The target is a bacterial NADPH-dependent FMN reductase-like domain-containing protein, possibly a single domain of it.

Target sequence: MGGPEAGIRILGIVGSLGARSSNLTLLETAASVAPDGIEVLLYTRLGELPYFDPDIDPDDAPPAVRALRQAIAASDAVLIAAPEYGHSLPGVLKNGIDWLIGSGELERKVVAITASVPHSERGRQGLAALRQTLGAVRAVIVSDEPIVRGSTSEATMWNVLRRLVDGVRETRRRSG

Starting minibinder, 65 residues: NDADEQMIEQFLQRIAESESFSEKTRERIRALLERFRKKRARSGLSAADVREFENEMLRIAADDN

Folding the sequences together gives this model.
């Protein structure tokens, strides 16, 4: 792996199901505004994960779980965009995170979390719950604000990408 | 550094061309982009300079009306 100037891969996790998700659109914006050298790849397959089962042999995880783990491991940073369900994070996202607690792909990973919202006061309980859940896996969370839909969303997302890039570069400096 | 300068310049250009922003905002961003390029050519940009241009870009975008 190269020094701080090497390319950066960000995995954008769509934290809910549904083809018309505003959070999917938000992550597509992240991919669109990403500058040269920064690649945003989308992960939309949370619905393929079986329910977490602690009795499943860690060395024999289901194929969908292995694919999620591999996607995260191959990334320098993760960006999660998720709606607020029941004042919390979506169940499908929690299930995905449960599969990652023991295997550690998110440990010390640079992570940003966000939610596509109509107004700035919306989504904050869901993001707080998601931040708490990611604390269990010791992710390094560099941004956790919702993004209001509208003309400023591209600039706001660019700032989120900027924080992710800064976090990855800091990680690489400490490792070198 | 050069990577940070390239990121800022690319996004300034994107805002300047984006119909999502008002013409007033696009004009302000074009002026900022000109100042960015001129300063880089005359003396180069310190890390603090790049951050100041970045912060001003974000303020202008946030004030879009």
């Amino acid at each position: 792996m190269g020094g701080p100037e090497a390319g950066i891969r960000i995995l954008g996790i769509v934290g809910s199901l549904g083809a018309r998700s505003s959070n999917l659109t938000l992550l597509e914006t992240a991919a669109s505004v990403a500058p040269d050298g920064i690649e945003v790849l989308l992960y939309t397959r949370l619905g393929e994960l079986p329910y977490f089962d602690p009795d499943i042999d860690p060395d024999d995880a289901p194929p969908a779980v292995r694919a999620l783990r591999q996607a995260i491991a191959a990334s320098d940073a993760v960006l999660i965009a998720a709606p607020e369900y029941g004042h919390s994070l979506p169940g499908v996202l929690k299930n995905g995170i449960d599969w990652l607690i023991g295997s550690g792909e998110l440990e010390r990973k640079v992570v940003a979390i966000t939610a596509s919202v109509p107004h700035s006061e919306r989504g904050r309980q869901g993001l707080a719950a998601l931040r708490q859940t990611l604390g269990a896996v010791r992710a390094v969370i560099v941004s956790d604000e919702p993004i209001v839909r509208g003309s400023t969303s591209e600039a706001t997302m660019w700032n989120v990408l900027r924080r992710l890039v800064d976090g990855v570069r800091e990680t690489r400096r400490r490792s070198g | 550094n050069d990577a940070d300068e390239q990121m800022i310049e690319q996004f300034l250009q994107r805002i300047a061309e984006s119909e999502s922003f008002s013409e007033k905002t696009r004009e302000r961003i074009r002026a900022l982009l000109e100042r960015f390029r001129k300063k880089r050519a005359r003396s180069g940009l310190s890390a603090a300079d790049v951050r100041e241009f970045e912060n001003e870009m974000l303020r202008i975008a946030a004030d879009d009306n």

The site is mostly helical, with a hydrophobic patch (target V33, P35, A155, W158 and V165) bordered by charged E154, R162 and R169. The binder meets it mainly through helices 1 and 3. All structures and binding outcomes here are computer predictions, not measurements.

The first variant changes D to N at position 4, M to F at 7, R to Y at 14 and S to G at 20, and is predicted to bind worse than the start. It removes the charges that pair binder D4 with target R162 and R169, and binder R14 with target E154. That may matter, but its placement is uncertain and no edit is isolated.

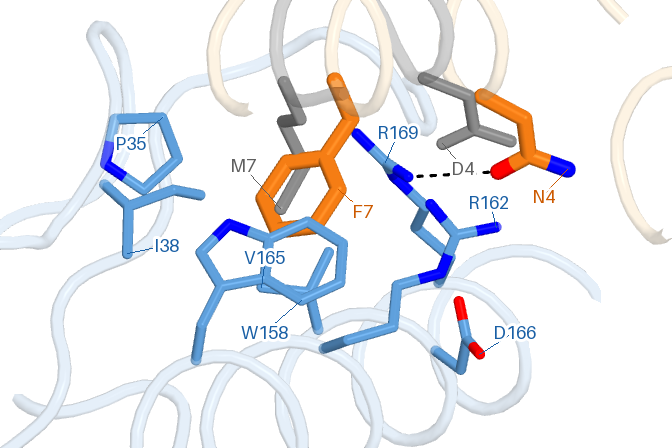
Binder M to F at 7 and D to N at 4, old side chains gray and new orange, with target residues including W158 and R162 in blue. Dashes in these pictures mark polar contacts in a single prediction; only those that persist from model to model count as bonds in the text.

M to V at position 7 is predicted to be deleterious. Binder M7, on helix 1, rests against target P35, W158 and V165. Valine's contacts are unresolved, but a short, branched side chain probably cannot span that patch.

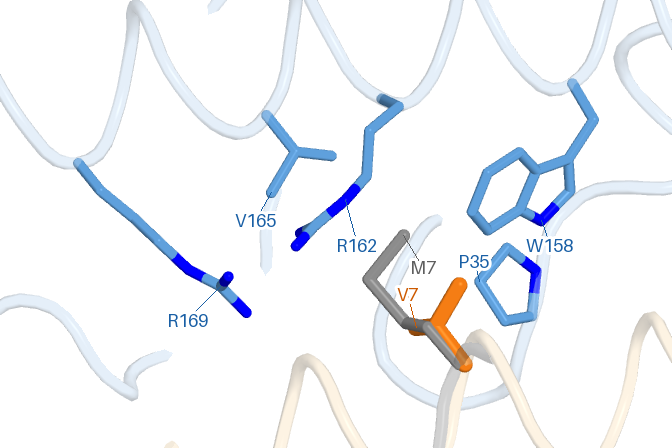
M to V at 7, overlaid on the incumbent's pose, with target P35, W158 and V165.

Combining L to I at position 12, S to K at 18, A to L at 62 and D to N at 64 gives a poorer predicted binder. These positions have little target contact beyond binder D64's hydrogen bond to target S151. With no reliable complex, the cause stays open.

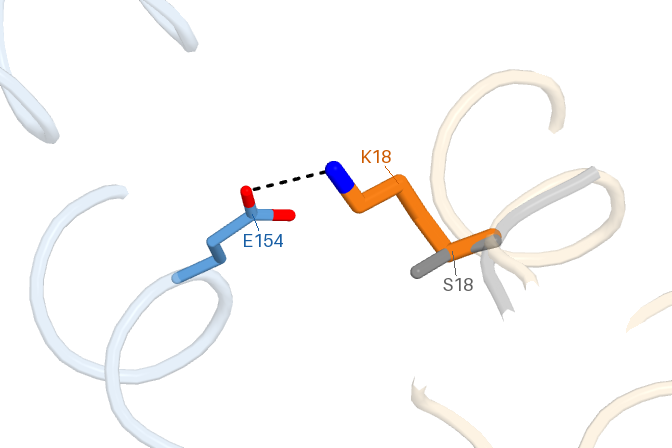
S to K at 18, with target E154.

N to Y at position 1, F to I at 11, E to V at 54 and A to Q at 62 are together predicted to be deleterious. Binder F11 and E54 both lie against target W158 in the incumbent, and valine cannot keep E54's salt bridge to target R162. Either change could contribute, though the new geometry is unclear.

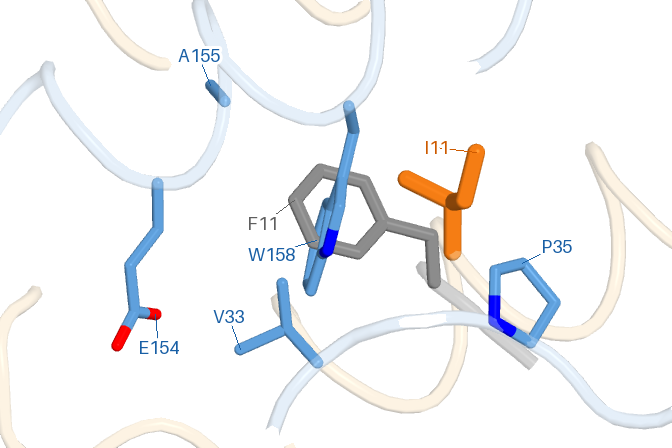
F to I at 11, with target V33, P35 and W158.

With only F to I at position 11, the design is predicted to bind worse. The binder's ring covers target V33, E154, A155 and W158. Isoleucine cannot be placed reliably, but presumably offers too little surface.

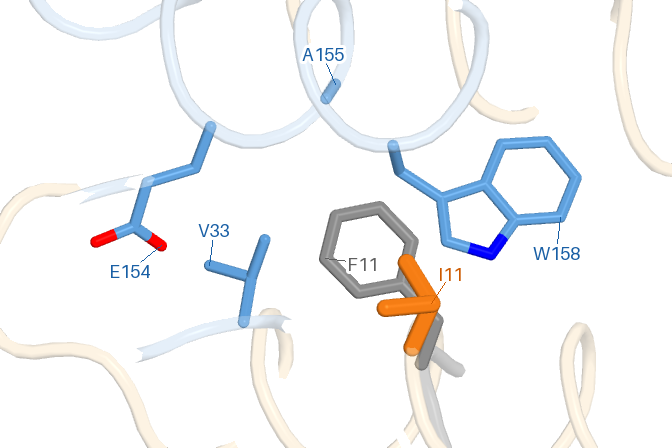
F to I at 11, with target V33, A155 and W158.

F to L at position 11 also yields a poorer predicted binder, with no settled pose. Two aliphatic replacements now suggest that hydrophobicity alone is insufficient, and that the patch beside target W158 prefers a broad, flat ring.

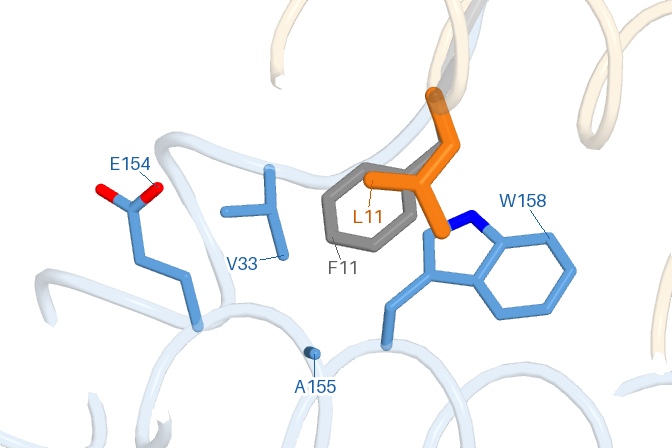
F to L at 11, overlaid on the incumbent's pose, with target V33 and W158.

A variant with D to S at position 4, Q to K at 10, R to T at 14 and S to Q at 20 is predicted to bind worse. In the incumbent, binder Q10 hydrogen-bonds to the backbone of target D36, and binder R14 to target S32. The new contacts are unknown, but serine and threonine cannot replace the salt bridges at 4 and 14.

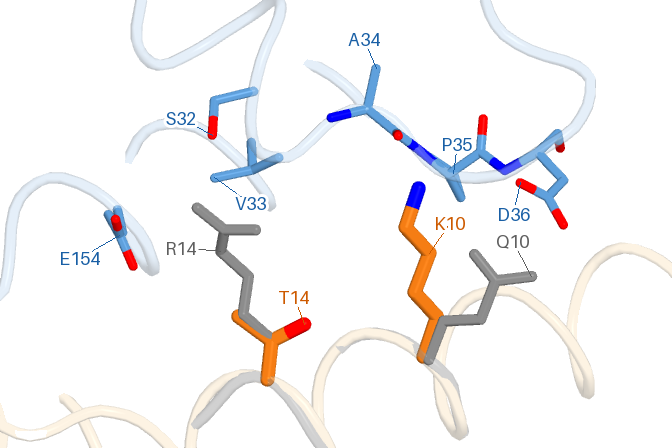
R to T at 14 and Q to K at 10, overlaid on the incumbent's pose, with target S32, D36 and E154.

I to A at position 8 is predicted to be beneficial, and this variant becomes the incumbent. Binder I8 leaned on target W158, whereas alanine only grazes target R162. Binder F11 loses target V33, but binder I15 and F21 gain packing on target A155 and T152 respectively, and binder D4 adds a backbone hydrogen bond to target R162. The smaller side chain may let helix 1 settle differently.

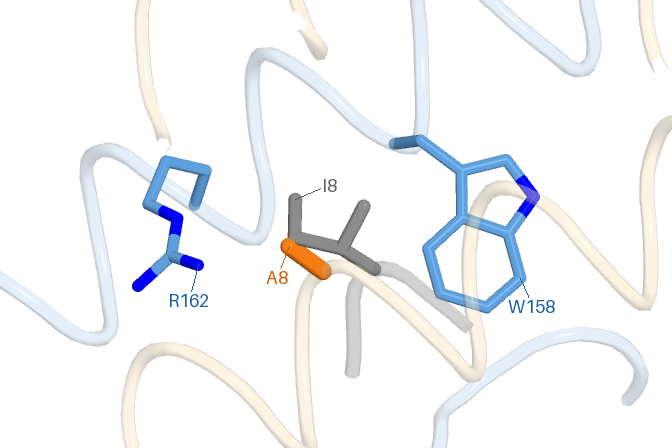
I to A at 8, with target W158 and R162.

D to E at position 4, M to G at 7, R to V at 51 and E to K at 54 make a far poorer predicted binder. The edits strip away binder M7's side chain and R51's salt bridge to target D166, and reverse a charge that paired with target R162. Lost packing and repulsion are plausible, though no dependable pose confirms them.

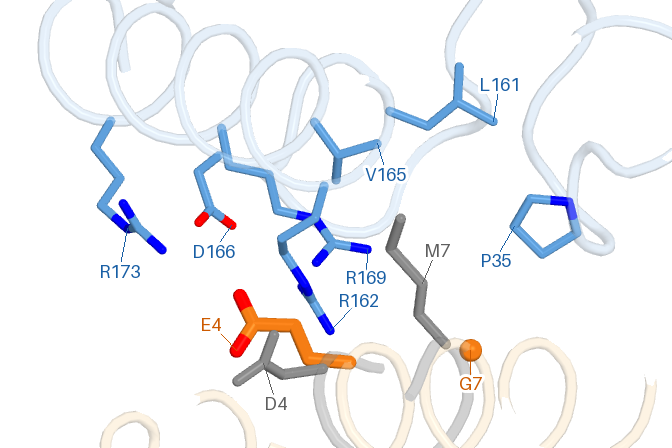
M to G at 7 and D to E at 4, overlaid on the incumbent's pose, with target P35, R162 and V165.

A to L at position 62 is predicted to be deleterious. Binder A62, on helix 3, only brushes target T152. Leucine's placement is uncertain, so the contacts do not explain the result.

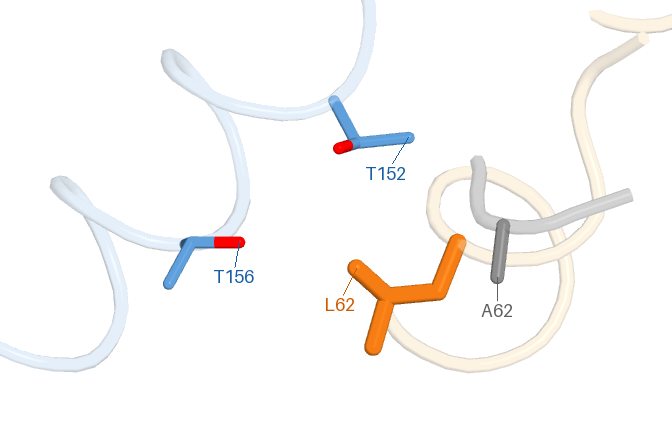
A to L at 62, with target T152 and T156.

With F to Y at position 21, R to K at 28, R to E at 42 and A to L at 62, the design is predicted to bind far better, and all four edits carry forward. Binder loop residue 21 trades packing on target S151 and T152 for a hydrogen bond to target E154, which suits tyrosine's hydroxyl. Binder L62 packs against target T152, while positions 28 and 42, on helix 2, make no lasting target contact.

Elsewhere, binder Q10 gains a hydrogen bond to target D36, binder F11 gains packing on target V33 and E154, and binder I15 loses target A155. Tyrosine is a tempting explanation, but it is not isolated here. Leucine alone was unfavorable, so it either depends on its companions or is outweighed by them.

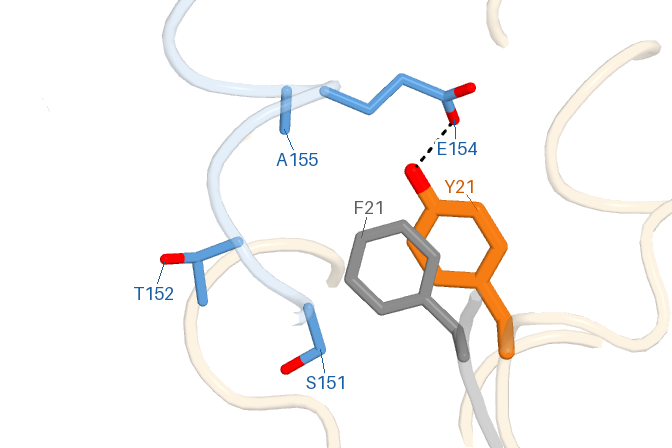
F to Y at 21, with target S151, T152 and E154.

M to F at position 57 is predicted to be strongly deleterious relative to the new incumbent. Binder M57 meets target W158 from helix 3. No trustworthy complex emerges, but a rigid ring may not fit where flexible methionine does.

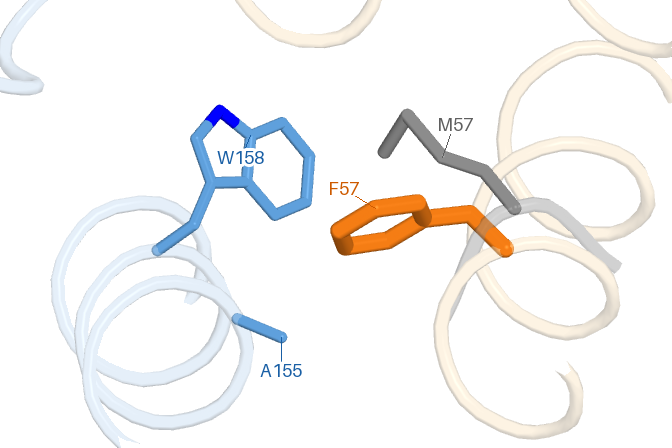
M to F at 57, with target A155 and W158.

D to N at position 64 produces a far poorer predicted binder. This binder loop residue goes from a glancing contact with target S151 to a hydrogen bond. However, binder Q10 and Y21 lose hydrogen bonds to target D36 and E154 respectively, and binder R14 stops packing on target E154. The distant losses appear to outweigh the local gain.

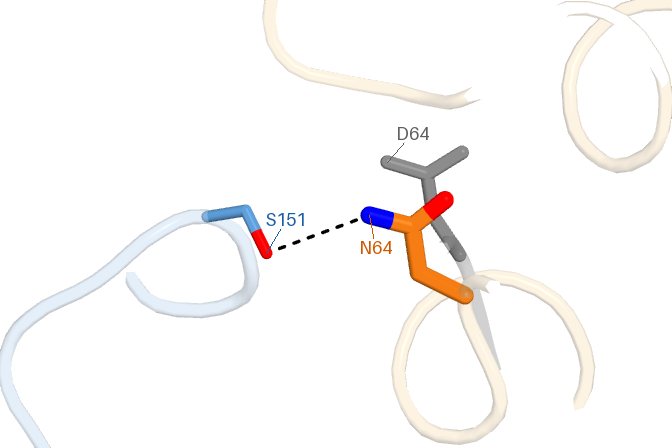
D to N at 64, with target S151.

The variant carrying M to A at position 7, Q to R at 10, R to K at 14 and R to E at 51 is predicted to bind far worse. In the incumbent, binder M7 reaches target P35, I38, W158, L161, R162 and V165, a pocket alanine is unlikely to fill. Polar contacts are edited too and the pose is unresolved, so the effects cannot be separated.

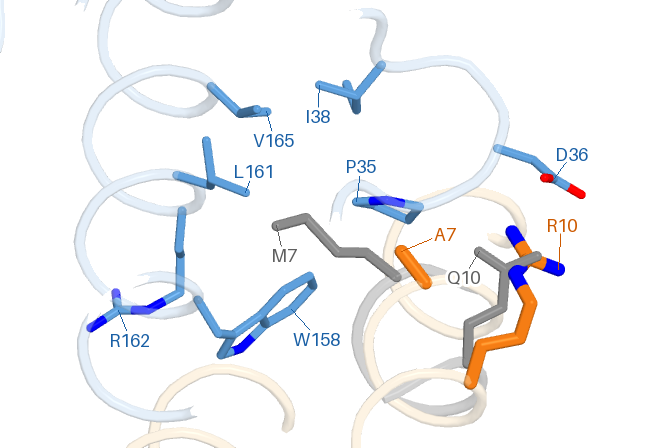
M to A at 7 and Q to R at 10, with target P35, D36 and W158.

E to P at position 54 is predicted to be strongly deleterious. Binder E54 lies on target W158 and forms a salt bridge with target R162. Proline removes the charge and may distort helix 3, though the resulting arrangement is uncertain.

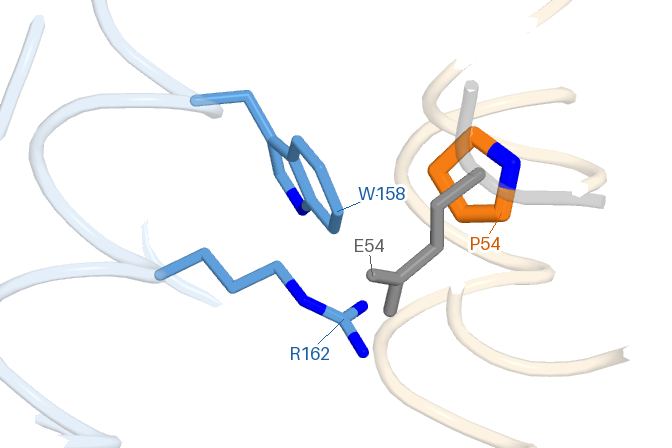
E to P at 54, with target W158 and R162.

E to T at position 17, F to L at 36, K to Q at 39 and R to E at 51 give a far poorer predicted binder, with no clear docking. Of these binder residues, only R51 steadily contacts the target, pairing with D166 despite sitting near positive R162. Glutamate could repel target D166, while the other edits might disturb the binder's fold.

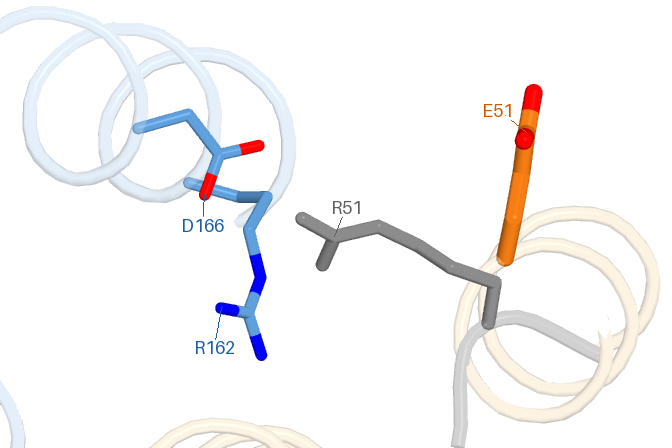
R to E at 51, with target R162 and D166.

After M to L at position 7, Q to Y at 10, E to Q at 54 and L to V at 62, the design is predicted to bind far worse. Neutral glutamine forfeits the salt bridge to target R162. Hydrogen bonds to target D36 and packing around target P35 and T152 may also suffer, but the new contacts cannot be assigned.

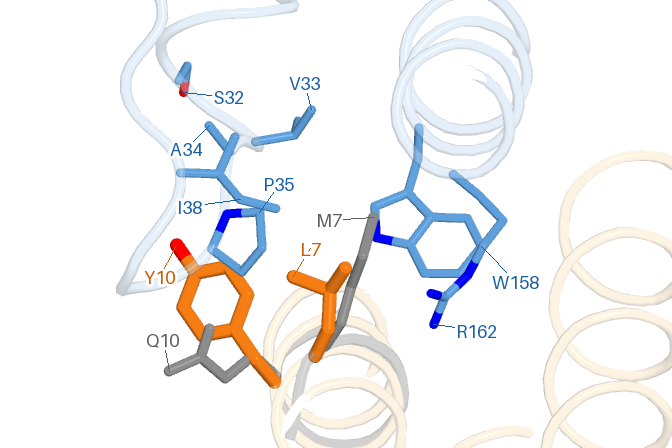
M to L at 7 and Q to Y at 10, overlaid on the incumbent's pose, with target P35, I38 and W158.

Y to Q at position 21 is predicted to be strongly deleterious. Glutamine hydrogen-bonds to the backbone of target S151 instead of to target E154. Helix 1 contacts shift too: binder M7 loses target W158, binder F11 trades target V33 and E154 for P35, and binder R14 picks up target W158 and the V33 backbone. Tyrosine's reach and rigidity may help hold the wider interface in register.

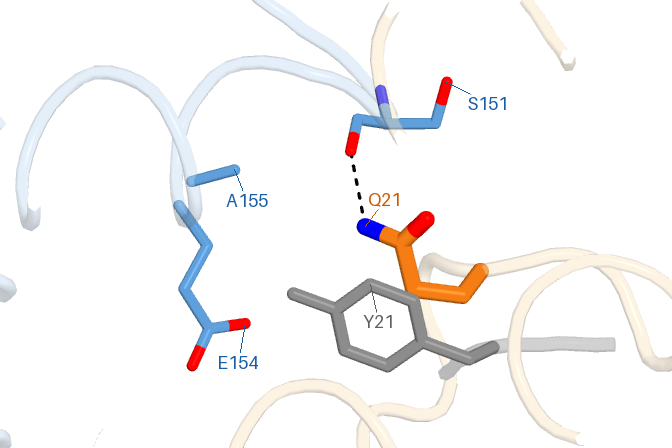
Y to Q at 21, with target S151, E154 and A155.

The best design overall is predicted to bind far better than the start. It carries I to A at position 8, F to Y at 21, R to K at 28, R to E at 42 and A to L at 62.

Final sequence: NDADEQMAEQFLQRIAESESYSEKTREKIRALLERFRKKRAESGLSAADVREFENEMLRIALDDN

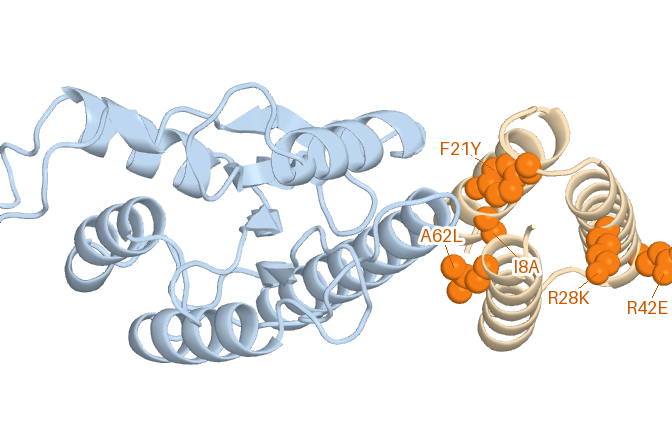
The final complex, target pale blue and binder pale orange, with side chains that differ from the start as orange spheres.

The predictions favor a hydrophobic center fitted around target W158: flexible methionines at binder positions 7 and 57, an aromatic ring at 11 and a small residue at 8. Binder L58 joins this packing but is untested, and L62 is supported only alongside its companion edits.

Around that center, they favor binder Y21 and R14 facing target E154, binder Q10 facing target D36, acidic residues at binder positions 4 and 54 facing target R162, and binder R51 facing target D166. Apart from Y21, these preferences rest mostly on modelled contacts and grouped edits. The predictions argue against shortening binder M7, making position 11 aliphatic, putting a ring at 57 or proline at 54, and swapping Y21 or D64 for an amide, even one that forms a hydrogen bond of its own.